The target is a lipocalin-like domain-containing protein from Moraxella, possibly just one domain of it. The site combines a stretch of β-sheet, an adjoining helix and the loops around them.

Target sequence: MPKLFIASIISLMATMTYANTDFNKDDLVGVWQCDLLIEQVDGNVTKSQNMHHFFADGRSVGYGETRQIYQGVDIQSVFMSTQDNWDFDGKHLTVNVGNINHVMIYNAISKQREYEKESEMQALFIEMFRENSPIIQAVTVIDRDSFSYELGAINYGEIKQKTAHCKRLGG

The starting design, a helical minibinder of 80 residues: MGFVEELVLILEGSPGFTKRKAAKLLLKLLIDMGEEEDMEELEEIKKKYEETPDEEMDKILEELRKFFKKMLERKDKRDQ

The predicted pose of the binder on its target:
Amino acid sequence: MPKLFIASIISLMATMTYANTDFNKDDLVGVWQCDLLIEQVDGNVTKSQNMHHFFADGRSVGYGETRQIYQGVDIQSVFMSTQDNWDFDGKHLTVNVGNINHVMIYNAISKQREYEKESEMQALFIEMFRENSPIIQAVTVIDRDSFSYELGAINYGEIKQKTAHCKRLGG
Amino acid sequence: MGFVEELVLILEGSPGFTKRKAAKLLLKLLIDMGEEEDMEELEEIKKKYEETPDEEMDKILEELRKFFKKMLERKDKRDQ
Repeated sequence: MPKLFIASIISLMATMTYANTDFNKDDLVGVWQCDLLIEQVDGNVTKSQNMHHFFADGRSVGYGETRQIYQGVDIQSVFMSTQDNWDFDGKHLTVNVGNINHVMIYNAISKQREYEKESEMQALFIEMFRENSPIIQAVTVIDRDSFSYELGAINYGEIKQKTAHCKRLGG
Repeated sequence: MGFVEELVLILEGSPGFTKRKAAKLLLKLLIDMGEEEDMEELEEIKKKYEETPDEEMDKILEELRKFFKKMLERKDKRDQ
């Protein structure tokens, strides 16, 4: 007497796996932490940690810190917050910078805030981002809760890394 | 300096942002942030920038980065 065979169930499970491959605009909605490392051979290192909240209505807010490290020594930190508009077509993240709300400049050597430079820097950054919007980044999806993108290479010299890695912080 | 480099790399995502634009922007930032003792060297780099063709603009970007590192190191010593 032949026994049962179960080949049909395996086919159905394979179909379910296939259906879960899209990453669209709704999947980016939420709060993300993006970490960036730029390393140069001369010991110049830039580390950035940014939080972004992408809203479903196309607004986004950002806040982050960028650290300048030279030969292992922290030199400067810049804190910046933004209000932007964003869109995503499944491959490219498009950002139109609307406002830069705060720029704080911290001298890590003297351990003092450089208040006198902050407003000039803020005004300059607003001008630069508005004149050069939109910013378009090709997104590499890792999974539903993580993606990366590579910054451009207009920069000169030897750069070991310029990739941003982003992870979802919750819901 | 680190956020300036990051900023330039972000702006490269803008269609039409070129190495010449990056060099012009970095030069403007350094002039605006520089002190009196920096202005002679920055003016020399500005003249080189104006005379340098687009395909050689990496040389200008390298000069500007080296100059900015010197500015940061000098500022650090005075703040101590």

Nothing here is measured in a lab; every structure and every effect is a computed prediction.

The first mutant is Glu12Tyr, in helix 1 of the binder. The starting design has no reliable placement on the target, so Glu12 has no contacts to describe. Set against the start, the Glu12Tyr variant is predicted to be a weaker binder. It cannot be placed either, which leaves the loss unexplained, and the start remains the incumbent.

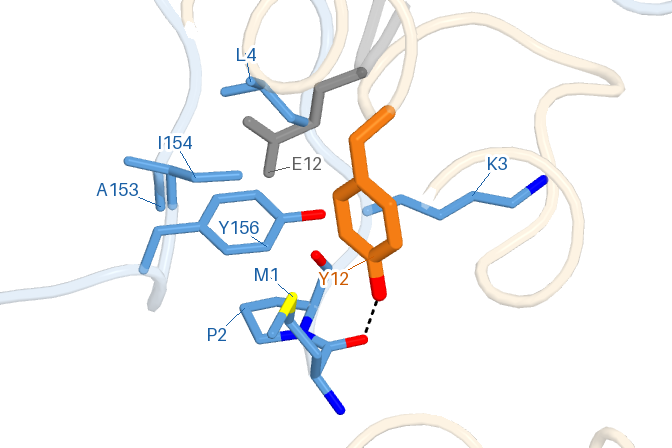
Glu12Tyr near target Ala153, Ile154 and Tyr156, with the old side chain in gray, the new one in orange and target residues in blue. Only one of the repeated predictions is pictured each time, with dashes for its possible hydrogen bonds; the text goes by what most predictions agree on, which may be fewer bonds.

Phe68Thr replaces an aromatic residue in helix 4, likewise without assignable contacts, by a small polar one. The binder with Phe68Thr is predicted to outbind the incumbent, and takes its place. It now adopts a definite pose, with Thr68 hydrogen-bonded to target Tyr156. The new hydroxyl may help seat the binder, though removing the bulky ring could matter as much.

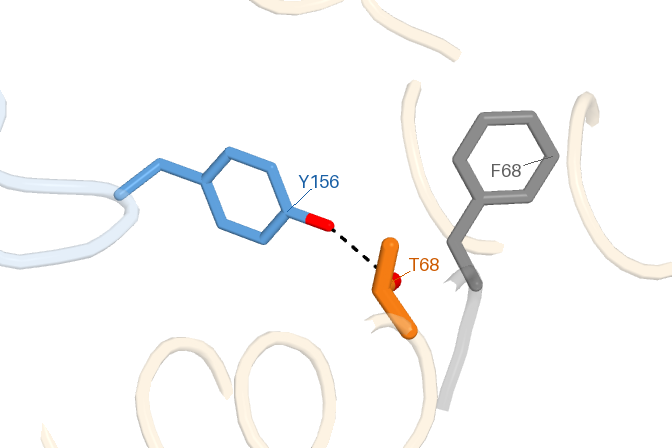
Phe68Thr beside target Tyr156.

Leu25Tyr lies in helix 2, where the leucine rests on Leu124 and Met128 of the target helix. With Leu25Tyr in place, the modelled binder appears to outbind the incumbent by a wide margin, and the substitution is kept. Tyrosine retains both contacts and adds hydrogen bonds to target Glu131 and Asn132, probably suiting a hydrophobic patch with a polar rim. Helix 1 also adjusts, bringing binder Val4 and Leu7 against target Met128 while giving up some other contacts.

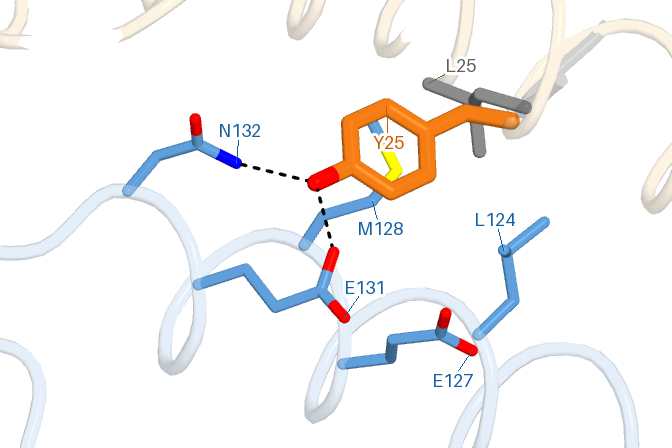
Leu25Tyr with target Leu124, Glu127, Met128, Glu131 and Asn132.

One turn along, Leu29Ile alters a residue that touches target Met121 and Leu124. By the prediction, Leu29Ile likely disfavors complex formation, so leucine stays. Isoleucine reaches the same two residues, but contacts shift elsewhere, and binder Lys24 loses its salt bridge to target Glu127. Branching closer to the backbone may change how the two helices meet.

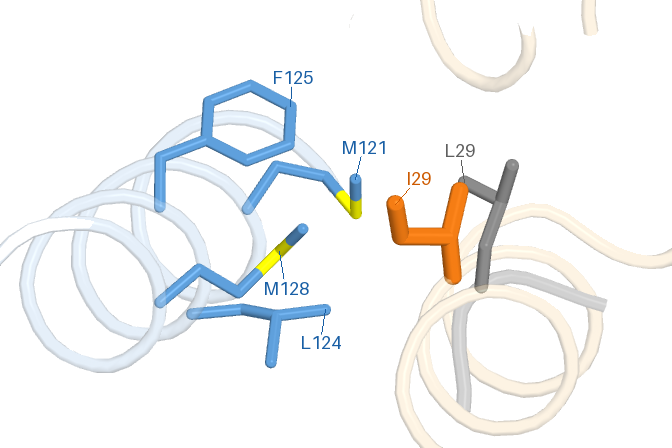
Leu29Ile with target Met121, Leu124, Phe125 and Met128.

Gly13Tyr puts a large ring at the end of helix 1, where glycine only grazes target Ile136. This variant is predicted to be a far weaker binder than the incumbent and is dropped. It no longer has a well-defined pose. There may be no room for the ring, or the end of the helix may need a backbone conformation that glycine adopts more easily.

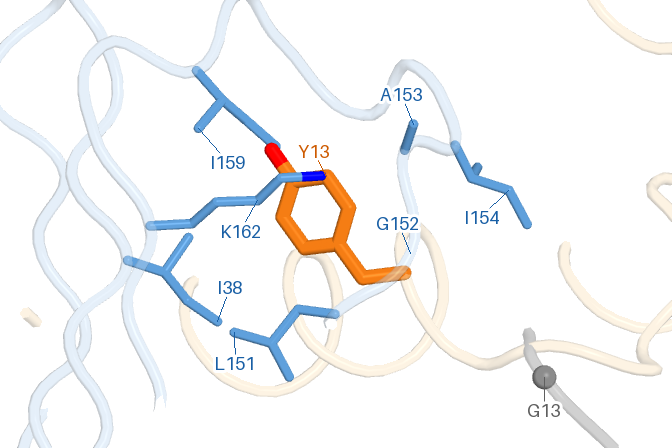
Gly13Tyr laid onto the earlier design's pose, with target Ile38, Leu151, Gly152, Ala153 and Ile154.

Phe3Glu changes the other end of helix 1, where the ring nestles among target Thr66, Val78, Met80 and Phe125. The binder with Phe3Glu is predicted to underperform the incumbent badly. It docks differently, and Glu3 finds no lasting partner on the target. Burying a carboxylate in this largely hydrophobic pocket is presumably too costly, and Phe3 is retained.

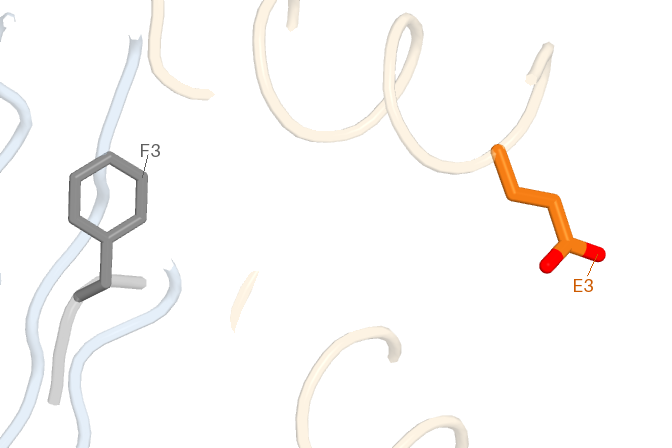
Phe3Glu with the old binder laid onto the new pose, where no target residue is close enough to draw.

Leu72Phe enlarges a helix 4 residue that leans on target Tyr70. With Leu72Phe in place, the modelled binder appears to underperform the incumbent, which stands. The ring keeps Tyr70 and also reaches target Gln68, but binder Tyr25 slips off target Leu124. Extra bulk here may cost a better fit along helix 2.

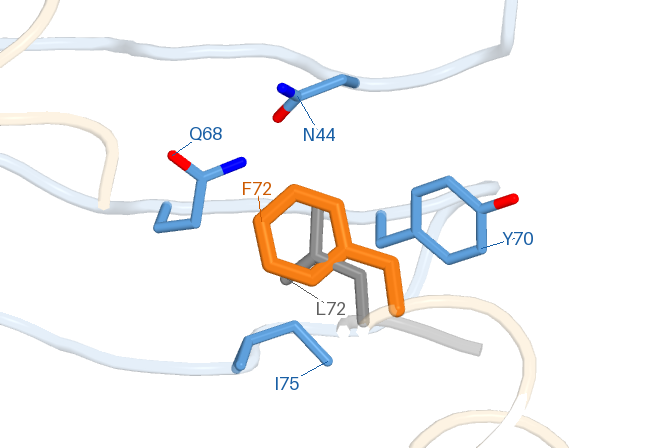
Leu72Phe with target Asn44, Gln68, Tyr70 and Ile75.

Asp32Ile, in helix 2, replaces an aspartate lying against target Glu120, another negative charge. Asp32Ile is computed to favor complex formation and is carried forward. Isoleucine contacts target Lys117, Glu120, Met121 and Leu124, although binder Leu29 loses Leu124 and binder Met33 loses a backbone hydrogen bond to Lys117. Relief of charge repulsion and broader hydrophobic packing probably both contribute; this mutant cannot separate them.

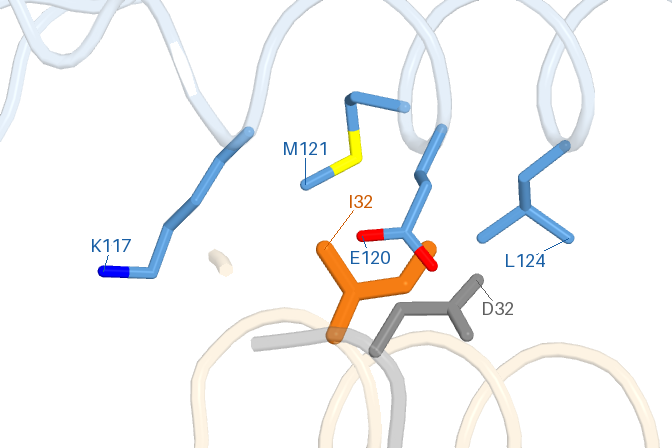
Asp32Ile with target Lys117, Glu120, Met121 and Leu124.

Phe3Val shrinks the side chain in the pocket formed by target Thr66, Val78, Met80 and Phe125. Set against the incumbent, the Phe3Val variant is predicted to be a roughly equivalent binder, and it is not adopted. Valine gives up Met80 but holds the other three. Taken with the glutamate result, this suggests that nonpolar character matters more here than size.

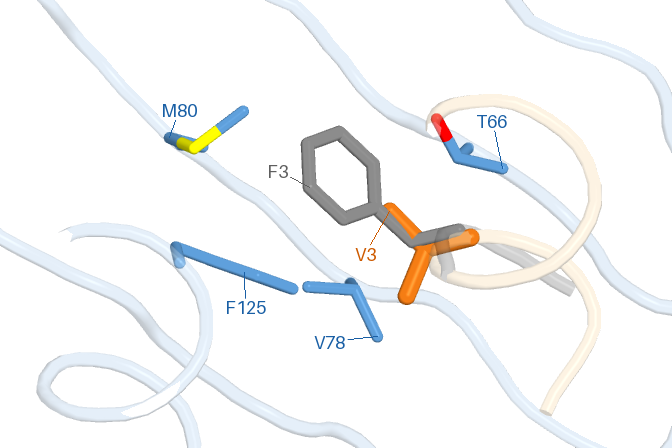
Phe3Val with target Thr66, Val78, Met80 and Phe125.

Tyr25Ile removes a ring that now lies across target Leu124, Glu127 and Met128, with hydrogen bonds to Glu131 and Asn132. The binder with Tyr25Ile is expected to fall far short of the incumbent and is set aside. Of those five partners, only Met128 remains. Isoleucine seems too short to span the patch, and its side chain cannot form hydrogen bonds.

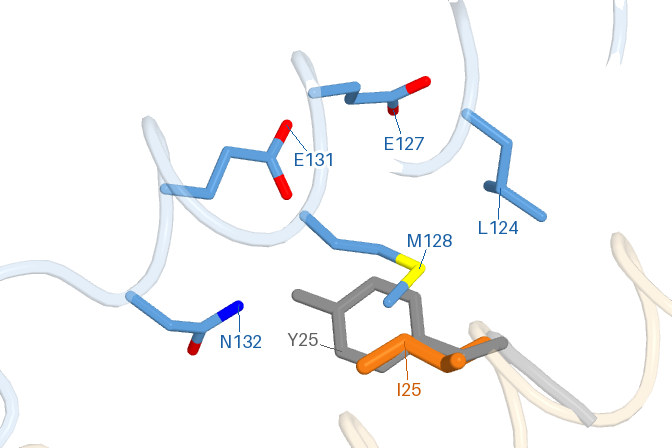
Tyr25Ile with target Leu124, Glu127, Met128, Glu131 and Asn132.

Tyr25Trp offers the same five partners a larger aromatic group. With Tyr25Trp in place, the modelled binder appears to underperform the incumbent, so tyrosine stays. Tryptophan covers target Leu124, Glu127, Met128 and Glu131 but makes neither hydrogen bond. The loss is milder than with isoleucine, suggesting that a broad ring supplies part of what tyrosine offers.

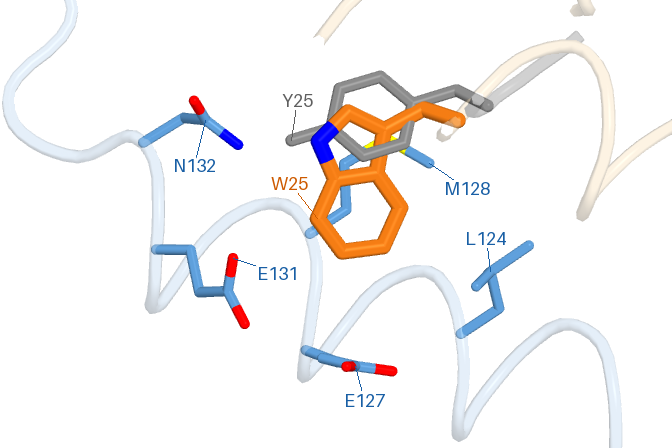
Tyr25Trp with target Leu124, Glu127, Met128, Glu131 and Asn132.

Tyr25Met puts a flexible thioether where the tyrosine packs and hydrogen-bonds along the target helix. Tyr25Met is predicted to disfavor complex formation strongly and is discarded. Methionine touches only target Met128. Leucine, isoleucine and methionine all trail tyrosine by a long way, and tryptophan by less, which fits a role for both ring and hydroxyl.

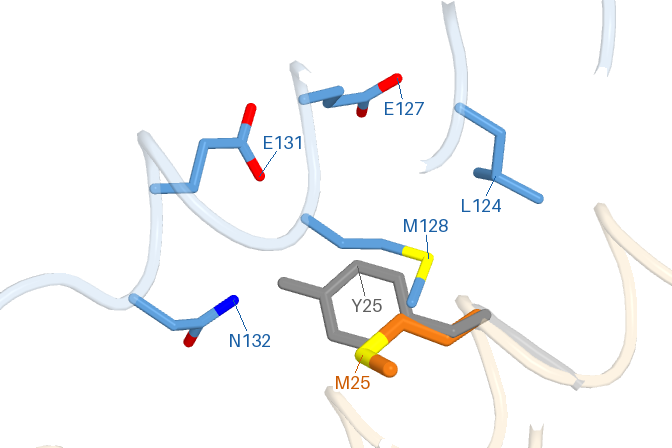
Tyr25Met with target Leu124, Glu127, Met128, Glu131 and Asn132.

Glu73Met, in helix 4, replaces a glutamate that both rests against target Tyr70 and hydrogen-bonds to it. The Glu73Met variant is predicted to bind about as well as the incumbent, which is retained. Methionine keeps the packing without the hydrogen bond, so that bond seems dispensable.

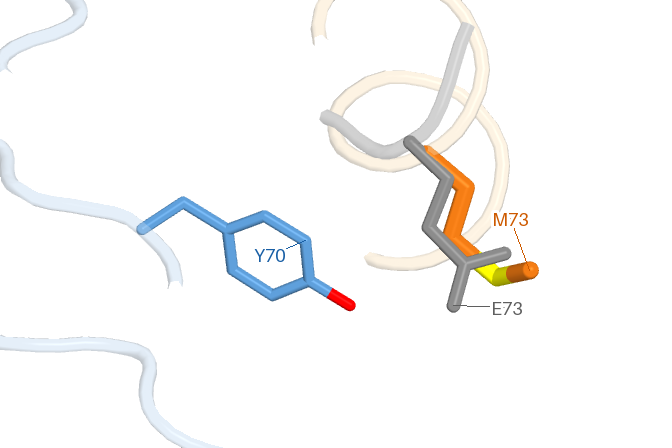
Glu73Met beside target Tyr70.

Glu73Asp keeps the charge but shortens the side chain that meets target Tyr70. The binder with Glu73Asp is expected to match the incumbent and is not taken forward. This time the hydrogen bond survives and the packing goes, while binder Thr68 and the backbone of binder Leu64 pick up hydrogen bonds to target Tyr156. Neither kind of contact at position 73 looks essential on its own.

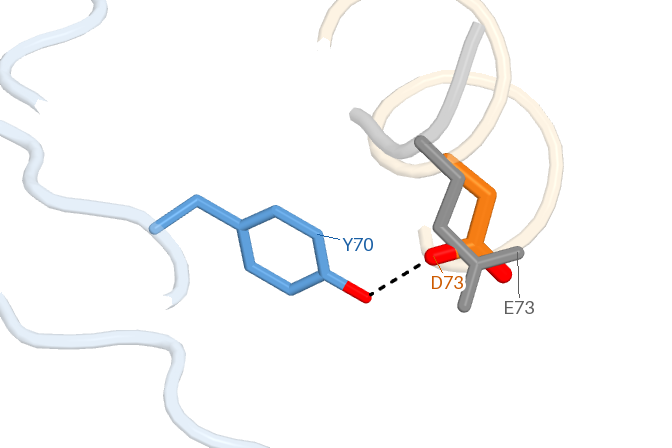
Glu73Asp beside target Tyr70.

Ile10Leu moves a methyl branch in helix 1, where isoleucine touches target Leu36. With Ile10Leu in place, the modelled binder appears to match the incumbent, and isoleucine remains. Leucine turns to target Tyr149 and Leu151 instead, and binder Glu6 loses contact with target Ile38. One set of hydrophobic contacts apparently compensates for the other.

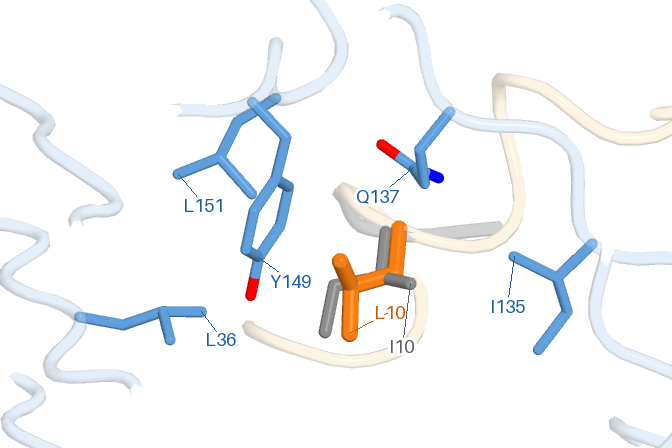
Ile10Leu with target Leu36, Ile135, Gln137, Tyr149 and Leu151.

Lys19Met removes the charge from a helix 2 residue lying against target Ile154. By the prediction, Lys19Met likely leaves complex formation unaffected, and lysine is kept. Methionine preserves the contact, and binder Leu9 also reaches Ile154. The hydrocarbon part of lysine probably already provides the packing that methionine offers.

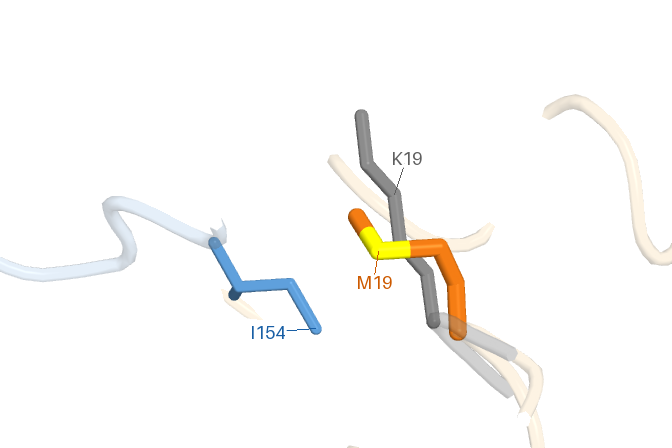
Lys19Met beside target Ile154.

The best design overall carries Leu25Tyr + Asp32Ile + Phe68Thr. It has a confidently modelled interface and is predicted to bind far better than the start.

Its sequence: MGFVEELVLILEGSPGFTKRKAAKYLLKLLIIMGEEEDMEELEEIKKKYEETPDEEMDKILEELRKFTKKMLERKDKRDQ

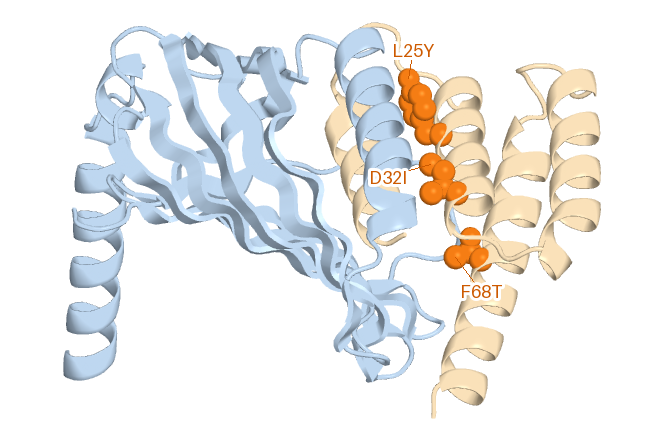
The whole final complex, with the target in pale blue, the binder in pale orange and the side chains that differ from the start as orange spheres.

The predictions favor a binder that covers the nonpolar face of the target helix and engages its polar edge. The clearest preference is for tyrosine at binder position 25, lying over target Leu124 and Met128 and hydrogen-bonding to Glu131 and Asn132. Binder position 32 does better with hydrophobic isoleucine than with an acid beside target Glu120. Position 3 calls for a nonpolar side chain, phenylalanine or valine, against target Val78 and Phe125. Threonine is preferred to phenylalanine at binder position 68, although its hydrogen bond to target Tyr156 does not persist in the final model.

Binder positions 10, 19 and 73 tolerate the substitutions tried. The predictions argue against a negative charge at 3 or 32, an aliphatic side chain at 25, a large ring in place of Gly13 or Leu72, and β-branching in place of Leu29.